The target is a protein from Arenimonas annotated as containing a nitrile hydratase alpha / thiocyanate hydrolase gamma domain, and the sequence used here may be just one domain of it. The binding site combines helices, which offer hydrophobic side chains alongside serine and lysine, with loops that include a stretch rich in aromatic residues and proline.

The target sequence: MANNLSEKTVDALLDKLSSDDDFRARFQQNPREATRSLGTGDPAVDSLPETPMPALADKKALAGSRAKVKDALVTSAYPFQPIHLDMPER

The binder is a nanobody (VHH), which starts as: QVQLVESGGGLVQAGGSLRLSCAASGSIDIILAMGWYRQAPGKQRELVAAINIIGMTKYADSVKGRFTISRGNAKNTVYLQMNSLSVEDTAVYYCAAYIDTLRPGTGEYDGNNYWGQGTQVTVSS

Predicted structure:
Amino acid sequence: MANNLSEKTVDALLDKLSSDDDFRARFQQNPREATRSLGTGDPAVDSLPETPMPALADKKALAGSRAKVKDALVTSAYPFQPIHLDMPER
Amino acid sequence: QVQLVESGGGLVQAGGSLRLSCAASGSIDIILAMGWYRQAPGKQRELVAAINIIGMTKYADSVKGRFTISRGNAKNTVYLQMNSLSVEDTAVYYCAAYIDTLRPGTGEYDGNNYWGQGTQVTVSS
């Protein structure tokens, strides 16, 4: 089932990922622990990986696409899924 | 202009393994999610696995424990490791991605879903 992060958690996460180099480095090494350190109390944080990420989107891209990133994270664990009943056949 | 290029498909015997790769290229500002769908003859395209921008993953129940999606060290690349393959895994596998790009002239981002052309995976008994 979907374990979506709350809006409060996503806002806090995006604030740090778009501005704080120290937090970005911690997040890249352990997304779960870095996000837990935000203190929002969101149980969905447990669905984040504890393993290093090979790459993290840069601060400018996260800031510019913030609305779409937030919506994608709040509504689904993988936001590009076909969200309508009529999936492309080809 | 964004292109997704799959590779790694082919013929494999039941019980075997394959690793699919997908690399996204072009005018990309941010990839929100990437993943794999598959379509067998006479069936609808179904999700296999996806990974989002913060590393969360999702798998179809039919592949859970056998397939693993991961991000590559190479920029904008994902892999699908497929273990313990069976004839029911035979399908065309499509890479898909949700990508936001900065529109020239307006300065606004324009998110779209992109699909690769597919790579055939055939599992023989």
């Amino acid at each position: 089932m979907a374990n979506n992060l709350s809006e409060k958690t996503v806002d806090a996460l995006l604030d740090k990922l778009s501005s704080d180099d120290d937090f970005r480095a911690r997040f890249q090494q352990n997304p779960r622990e870095a996000t837990r350190s935000l203190g929002t109390g969101d149980p969905a944080v447990d669905s984040l990986p504890e393993t290093p990420m090979p790459a993290l989107a840069d601060k400018k891209a996260l800031a510019g696409s913030r609305a779409k990133v937030k919506d994608a994270l709040v509504t689904s664990a993988y936001p590009f899924q076909p969200i309508h009943l009529d999936m492309p056949e080809r | 202009q964004v292109q997704l290029v799959e590779s790694g498909g082919g013929l494999v015997q039941a019980g075997g393994s394959l690793r699919l790769s997908c690399a996204a290229s072009g005018s990309i500002d941010i990839i929100l999610a990437m993943g794999w769908y598959r379509q067998a003859p006479g069936k609808q395209r179904e999700l296999v696995a996806a990974i989002n921008i913060i590393g969360m993953t999702k798998y179809a129940d039919s592949v859970k424990g056998r397939f693993t999606i991961s991000r590559g060290n190479a920029k904008n690349t994902v892999y699908l490791q497929m273990n313990s393959l069976s004839v029911e895994d035979t399908a065309v596998y499509y890479c898909a991605a949700y990508i936001d790009t900065l529109r020239p002239g307006t300065g606004e981002y324009d998110g779209n879903n992109y699909w690769g052309q597919g790579t055939q995976v055939t599992v023989s008994s």

Every structure and every effect on binding described here is a computer prediction, with nothing measured. Residues are numbered sequentially along each chain, without an antibody numbering scheme. Each round makes one or more swaps in the baseline, the best design so far.

## Round 1: Positions 56, 58 and 96

What happens when the binder takes M to N at position 56, K to W at 58 and A to G at 96? Predicted binding is weaker, and the baseline stays. In CDR2, M56 rests against the target's L48 and K58 against its Y78, while A96 in CDR3 meets target F80. N56 only grazes the surface, W58 and G96 make no lasting contact, and binder A33 and Y98 also lose F80. The thinner packing probably explains the drop.

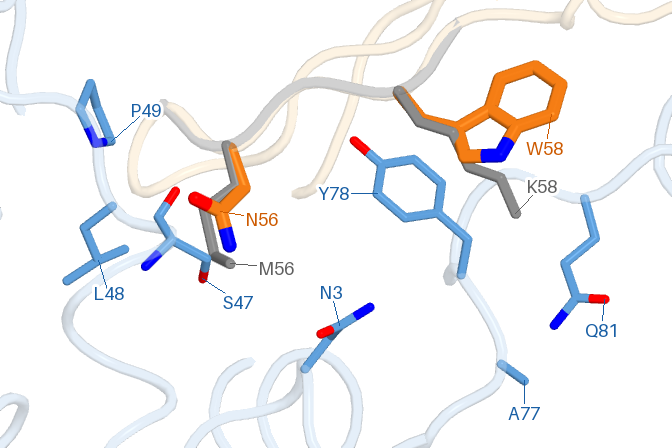
M to N at 56 and K to W at 58, with old side chains gray, new ones orange and target residues, including L48 and Y78, blue. Only one of the repeated predictions is pictured each time, with dashes for its possible hydrogen bonds; a bond that most other predictions lack is treated as absent in the text.

## Round 2: Position 96

What does A to G at position 96 do alone? It is predicted to be neutral and is not kept. Removing the methyl group leaves only a faint touch on target F80, at no evident cost. That points to the CDR2 swaps, or the combination, as the trouble in round 1.

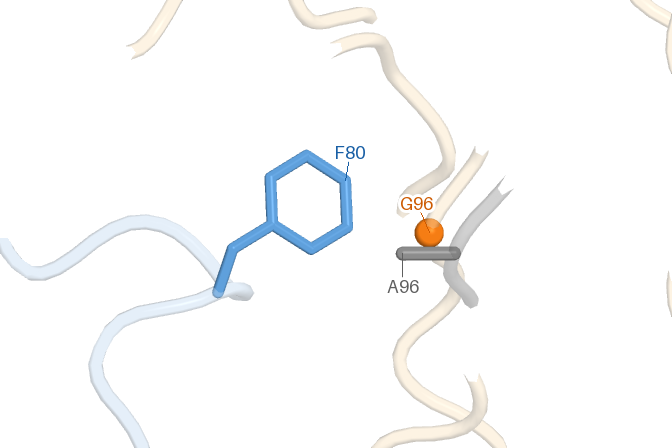
A to G at 96 beside target F80.

## Round 3: Position 32

How does CDR1 take L to W at position 32? The variant scores far below the baseline and is dropped. L32 nestles against K68 and V69 on a target helix, but with tryptophan the nanobody cannot be placed reliably. The large ring system may not fit where leucine does, though there are no dependable new contacts to check.

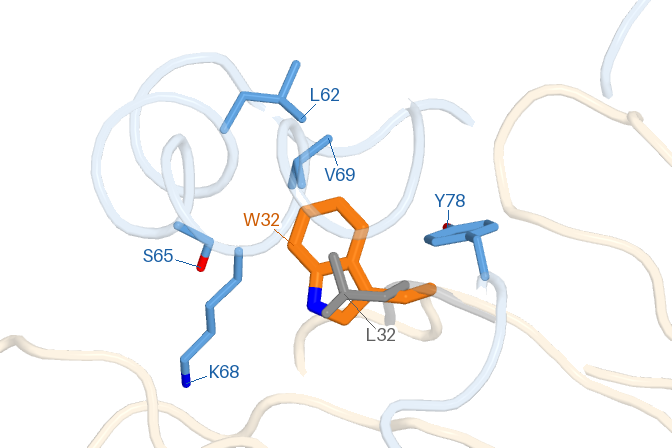
L to W at 32 near target S65, K68 and V69.

## Round 4: Positions 54, 55 and 96

What about I to L at position 54, G to K at 55 and A to V at 96? The predicted effect is negative, so none is carried forward. Binder I54 sits in a hydrophobic cluster of target L13, F27, L48 and L73, where L54 holds only F27 and L73. K55 leans on target M53, and V96 stays with target F80. New contacts form with target P79 and Q81, while the one with P82 goes. Looser packing in the cluster may contribute, but no swap is isolated.

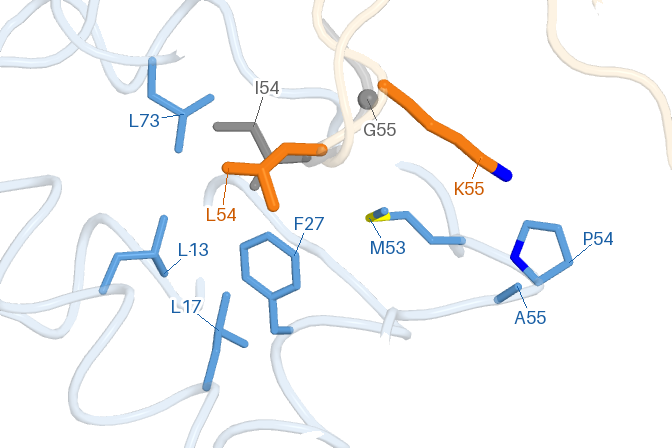
I to L at 54 and G to K at 55 among target L13, F27, M53 and L73.

## Round 5: Position 100

Does D to I at position 100 make a difference? Predicted binding is stronger, and this becomes the baseline. The CDR3 aspartate lies against target S65 and K68 and hydrogen-bonds to S65. Isoleucine gives up that bond but keeps both neighbours. Binder Y109 also gains S65, while binder Y37 loses target P82. Aspartate is costly to strip of water, so a nonpolar side chain may sit more comfortably along the lysine's hydrocarbon stem.

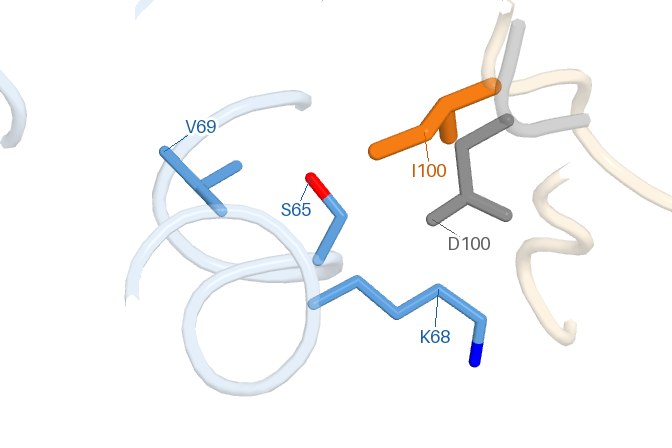
D to I at 100 beside target S65, K68 and V69.

## Round 6: Threonine at 113

How does N to T at position 113 compare? It scores level with the baseline, which stands. N113 in CDR3 contacts target F80, whereas threonine finds no consistent partner. Elsewhere, binder N52 picks up target Y78. This particular contact with F80 looks dispensable.

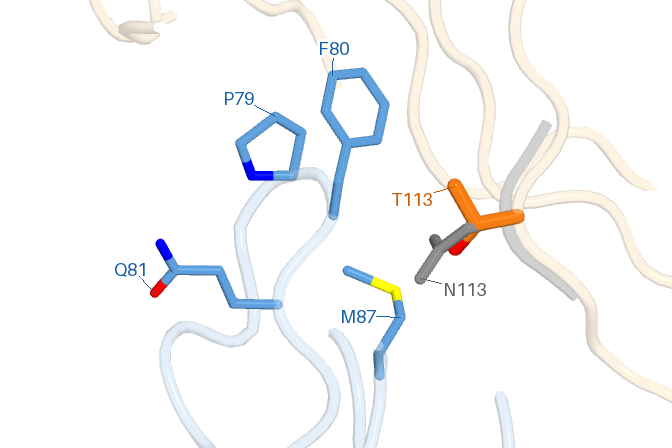
N to T at 113 near target P79, F80 and Q81.

## Round 7: Aspartate at 113

And N to D at position 113? This is predicted to be tolerated, with no gain, so asparagine stays. Aspartate lets go of target F80 and merely brushes P79. Like threonine, it suggests that little depends on this side chain.

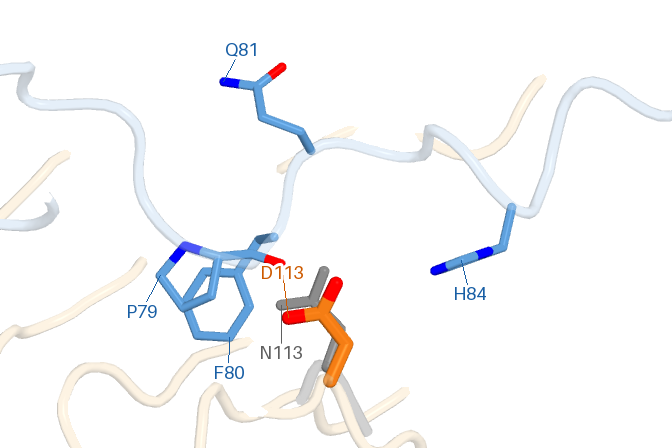
N to D at 113 near target P79, F80 and H84.

## Round 8: Position 58

What does reversing a charge do, with K to E at position 58? Predicted binding is essentially unchanged, and the swap is not kept. Lysine lies along target Y78, while glutamate only skims target A77, and binder Y98 gains target I83. Neither the positive charge nor its packing here appears essential.

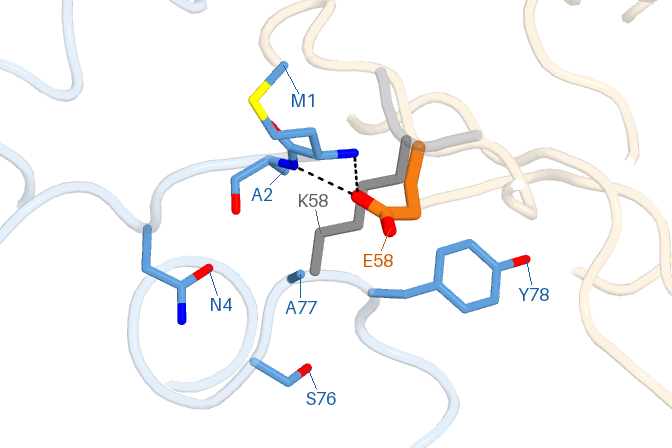
K to E at 58 near target A77 and Y78.

## Round 9: Positions 50, 55 and 109

How do A to V at position 50, G to T at 55 and Y to F at 109 fare together? They score below the baseline and are set aside. V50 adds target Y78 to its contact with P79, T55 settles against target P49 and M53, and binder R71 gains a hydrogen bond to the backbone of target A55. F109, however, loses target A61 and the backbone hydrogen bond to target K68. Those losses may matter, or replacing a flexible glycine may strain CDR2. The contacts cannot settle which.

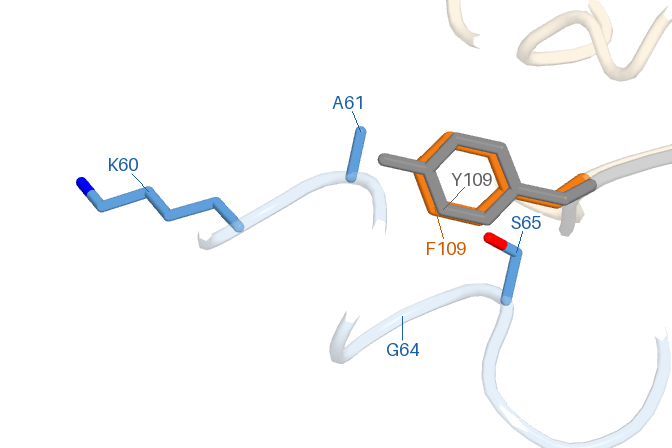
Y to F at 109 beside target A61, G64 and S65.

## Round 10: Position 111

What comes of G to D at position 111? The swap is predicted to be beneficial and joins the baseline. Glycine hardly reaches target K68, but aspartate rests against it and forms a salt bridge. Binder L32 gains target A72, while binder Y109 loses its backbone hydrogen bond to K68. The charge pair is the likely source of the gain. Placement seems to matter, since the aspartate removed in round 5 sits beside the same lysine without forming such a bridge.

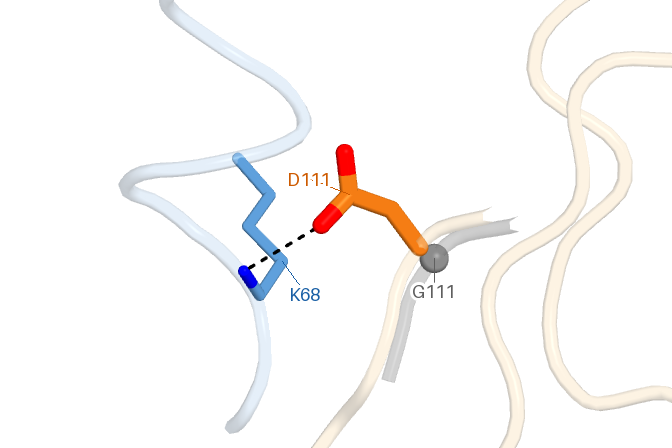
G to D at 111 beside target K68.

## Round 11: Positions 35, 52 and 53

What follows from G to M at position 35, N to Y at 52 and I to L at 53? The set is predicted to be deleterious and is discarded. The original residues touch the target lightly at most. M35 now reaches target P79, Y52 hydrogen-bonds to the backbone of target S76, and L53 stays peripheral. The added contacts do not explain the decline, although crowding by larger side chains is possible.

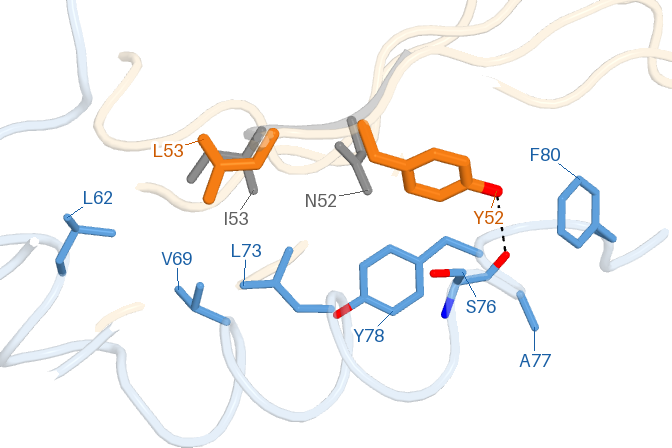
N to Y at 52 and I to L at 53 near target V69, L73, S76 and Y78.

## Round 12: Position 97

Does A to Y at position 97 change the picture? It scores about the same as the baseline, so alanine remains. Neither residue engages the target consistently, which suggests that the added ring points away from the interface.

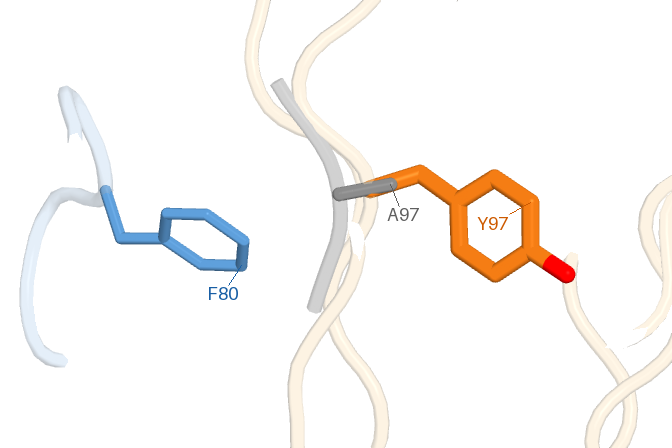
A to Y at 97, shown with target F80.

## Round 13: Positions 35, 54 and 100

Where do G to L at position 35, I to E at 54 and I to G at 100 lead? Predicted binding is much weaker, and the baseline holds. I54 normally occupies the target's hydrophobic cluster, and I100 covers target S65 and K68. The variant has no trustworthy binding arrangement. Burying a charge among leucines and phenylalanine would be expensive, but lost packing at 100 or added bulk at 35 could also contribute.

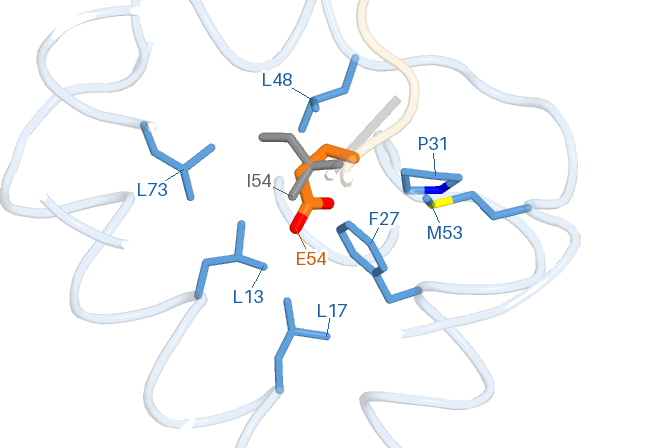
I to E at 54, overlaid on the baseline's pose, among target L13, F27, L48 and L73.

## Round 14: Position 52

What does N to M at position 52 do by itself? Its predicted effect is negative, so N52 stays. Asparagine just brushes target L73 and Y78, while methionine makes firmer contact with L73 and P79. Contacts alone do not account for the result. Perhaps a short polar residue supports the shape of CDR2, which would also fit the tyrosine in round 11.

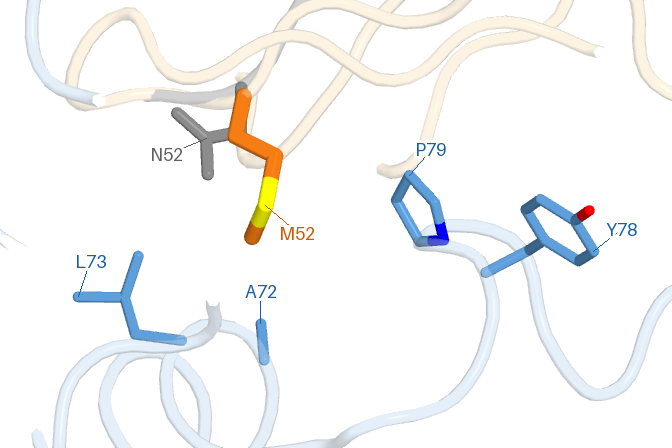
N to M at 52 near target L73, Y78 and P79.

## Round 15: Positions 56, 109 and 113

How about M to F at position 56, Y to K at 109 and N to L at 113? This variant scores below the baseline and goes no further. F56 extends from target L48 to L5 and S47, and L113 meets target F80. K109 trades tyrosine's packing against target A61, G64 and S65 for hydrogen bonds to the G64 backbone and S65. Binder D29 also bonds to S65, while binder I100 loses it. A flat ring may suit this shallow helix face better, though the swaps cannot be separated.

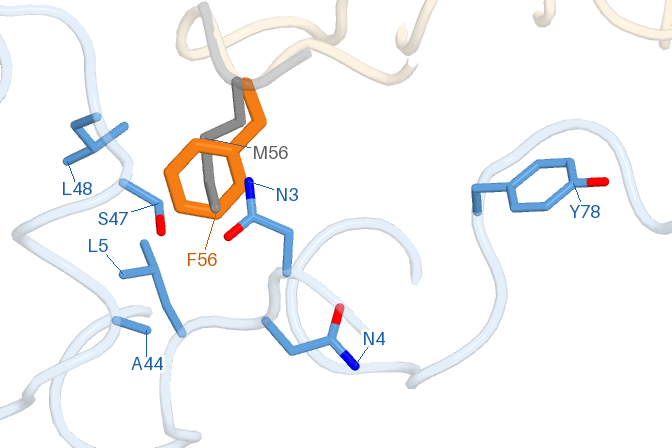
M to F at 56 near target L5, S47 and L48.

## Round 16: Positions 34, 53 and 54

What is the effect of M to I at position 34 with I to L at both 53 and 54? The combination is predicted to be advantageous, and all three enter the baseline. Position 34 stays clear of the target. L53 turns a glancing touch on target L73 into steady packing, and L54 keeps target F27, L48 and L73 but gives up L13. Binder Y98 gains target P79.

Each leucine also appears in a lower-scoring set, in rounds 4 and 11. They may fit better as a pair, or I34 may adjust the loops from within, but no single swap can take the credit.

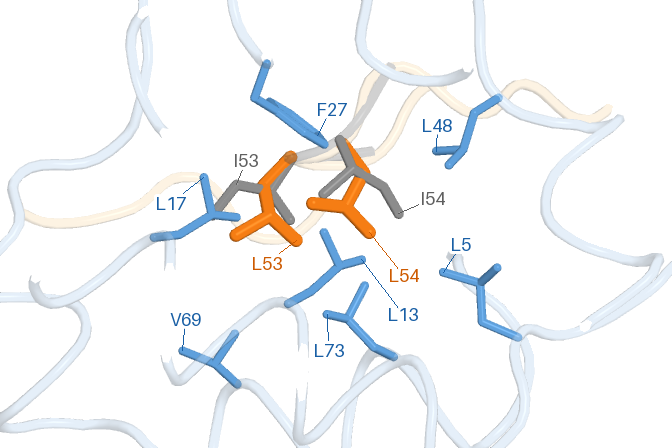
I to L at 53 and 54 among target F27, L48, V69 and L73.

## Round 17: Position 98

How does CDR3 respond to Y to L at position 98? The swap is predicted to be neutral, and tyrosine is retained. Y98 spans target P79 and F80, while leucine holds only P79, and binder W115 loses target L85. A smaller hydrophobic side chain apparently suffices here.

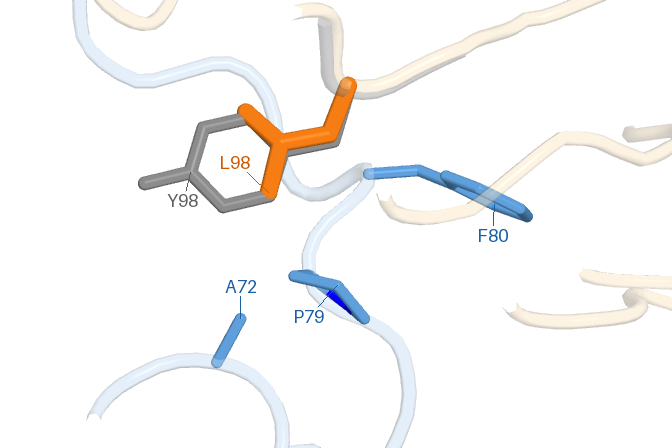
Y to L at 98 beside target P79 and F80.

## Round 18: Position 52 with new neighbours

What does N to M at position 52 do now that L53 and L54 follow it? Predicted binding is again weaker, and the baseline stays. Asparagine only grazes target L73. Methionine settles on target Y78, while binder A50 loses Y78 and binder M56 loses target L5. The longer side chain may unsettle the rest of CDR2.

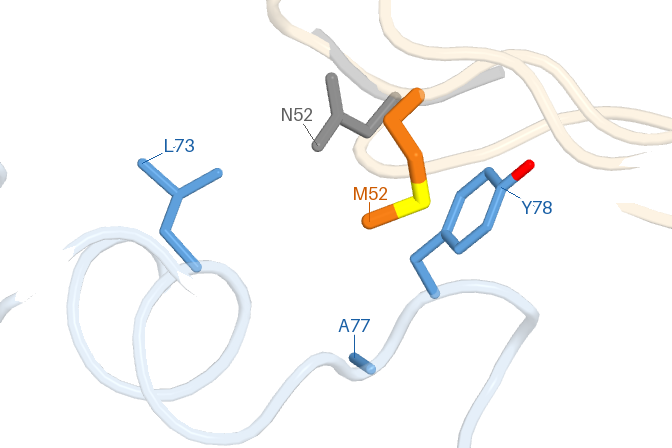
N to M at 52 near target L73, A77 and Y78.

## Round 19: Positions 52, 100 and 113

What happens with N to L at position 52, I to R at 100 and N to M at 113? Together they are predicted to be severely damaging and are rejected. The nanobody shifts on the target. L52 meets target S76, R100 hydrogen-bonds to target S65 and lies against K68, and M113 loses target F80. Despite some new contacts, binder A50 comes off target Y78, and binder Y109 off target A61 and G64. Replacing N52 and putting a positive charge beside target K68 are both plausible causes.

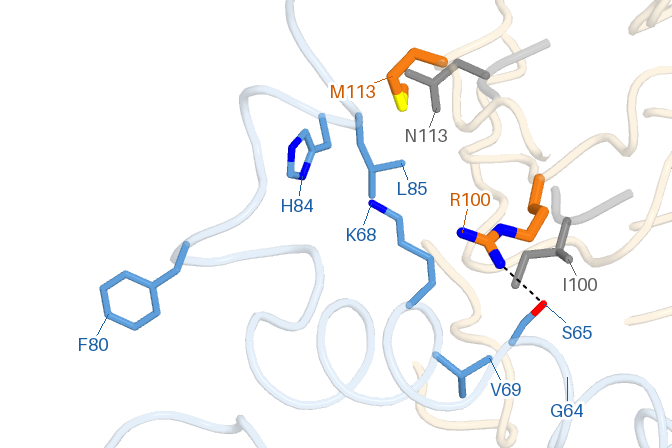
I to R at 100 and N to M at 113 near target S65, K68 and F80.

## What this target wants

The best design overall comes from round 16 and scores far above the start, with a confidently predicted interface. It carries M to I at position 34, I to L at 53 and 54, D to I at 100 and G to D at 111.

Its sequence: QVQLVESGGGLVQAGGSLRLSCAASGSIDIILAIGWYRQAPGKQRELVAAINLLGMTKYADSVKGRFTISRGNAKNTVYLQMNSLSVEDTAVYYCAAYIITLRPGTGEYDDNNYWGQGTQVTVSS

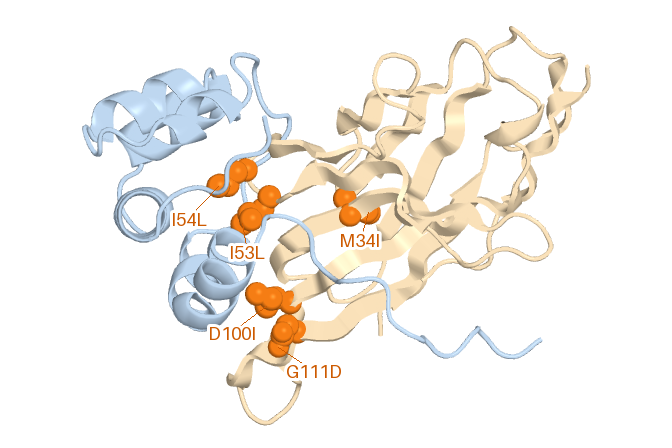
The final complex, with the target pale blue, the binder pale orange and side chains that differ from the start as orange spheres.

The predictions favor a largely hydrophobic interface with a well-placed salt bridge. Along the target helix from A61 to A72, they prefer isoleucine over aspartate at binder position 100, and an aspartate at 111 to pair with target K68. Binder I30, L32 and Y109 complete the packing on this helix.

In CDR2, they favor aliphatic residues at 53 and 54, with both against target L73 and 54 reaching F27 and L48. Binder M56 also covers L48, and asparagine is the best residue tried at 52. The target's Y78, P79 and F80 rest on binder A33, Y37, A50, Y98 and their neighbours. Here the single swaps tried at 58, 96, 98 and 113 make little predicted difference.

The clearest things to avoid are tryptophan at binder position 32 and methionine at 52, since each scores lower on its own. With less certainty, because the evidence comes from combined swaps, the predictions also argue against other large residues at 52, glutamate at 54, glycine or arginine at 100, and replacing G35, G55 or Y109.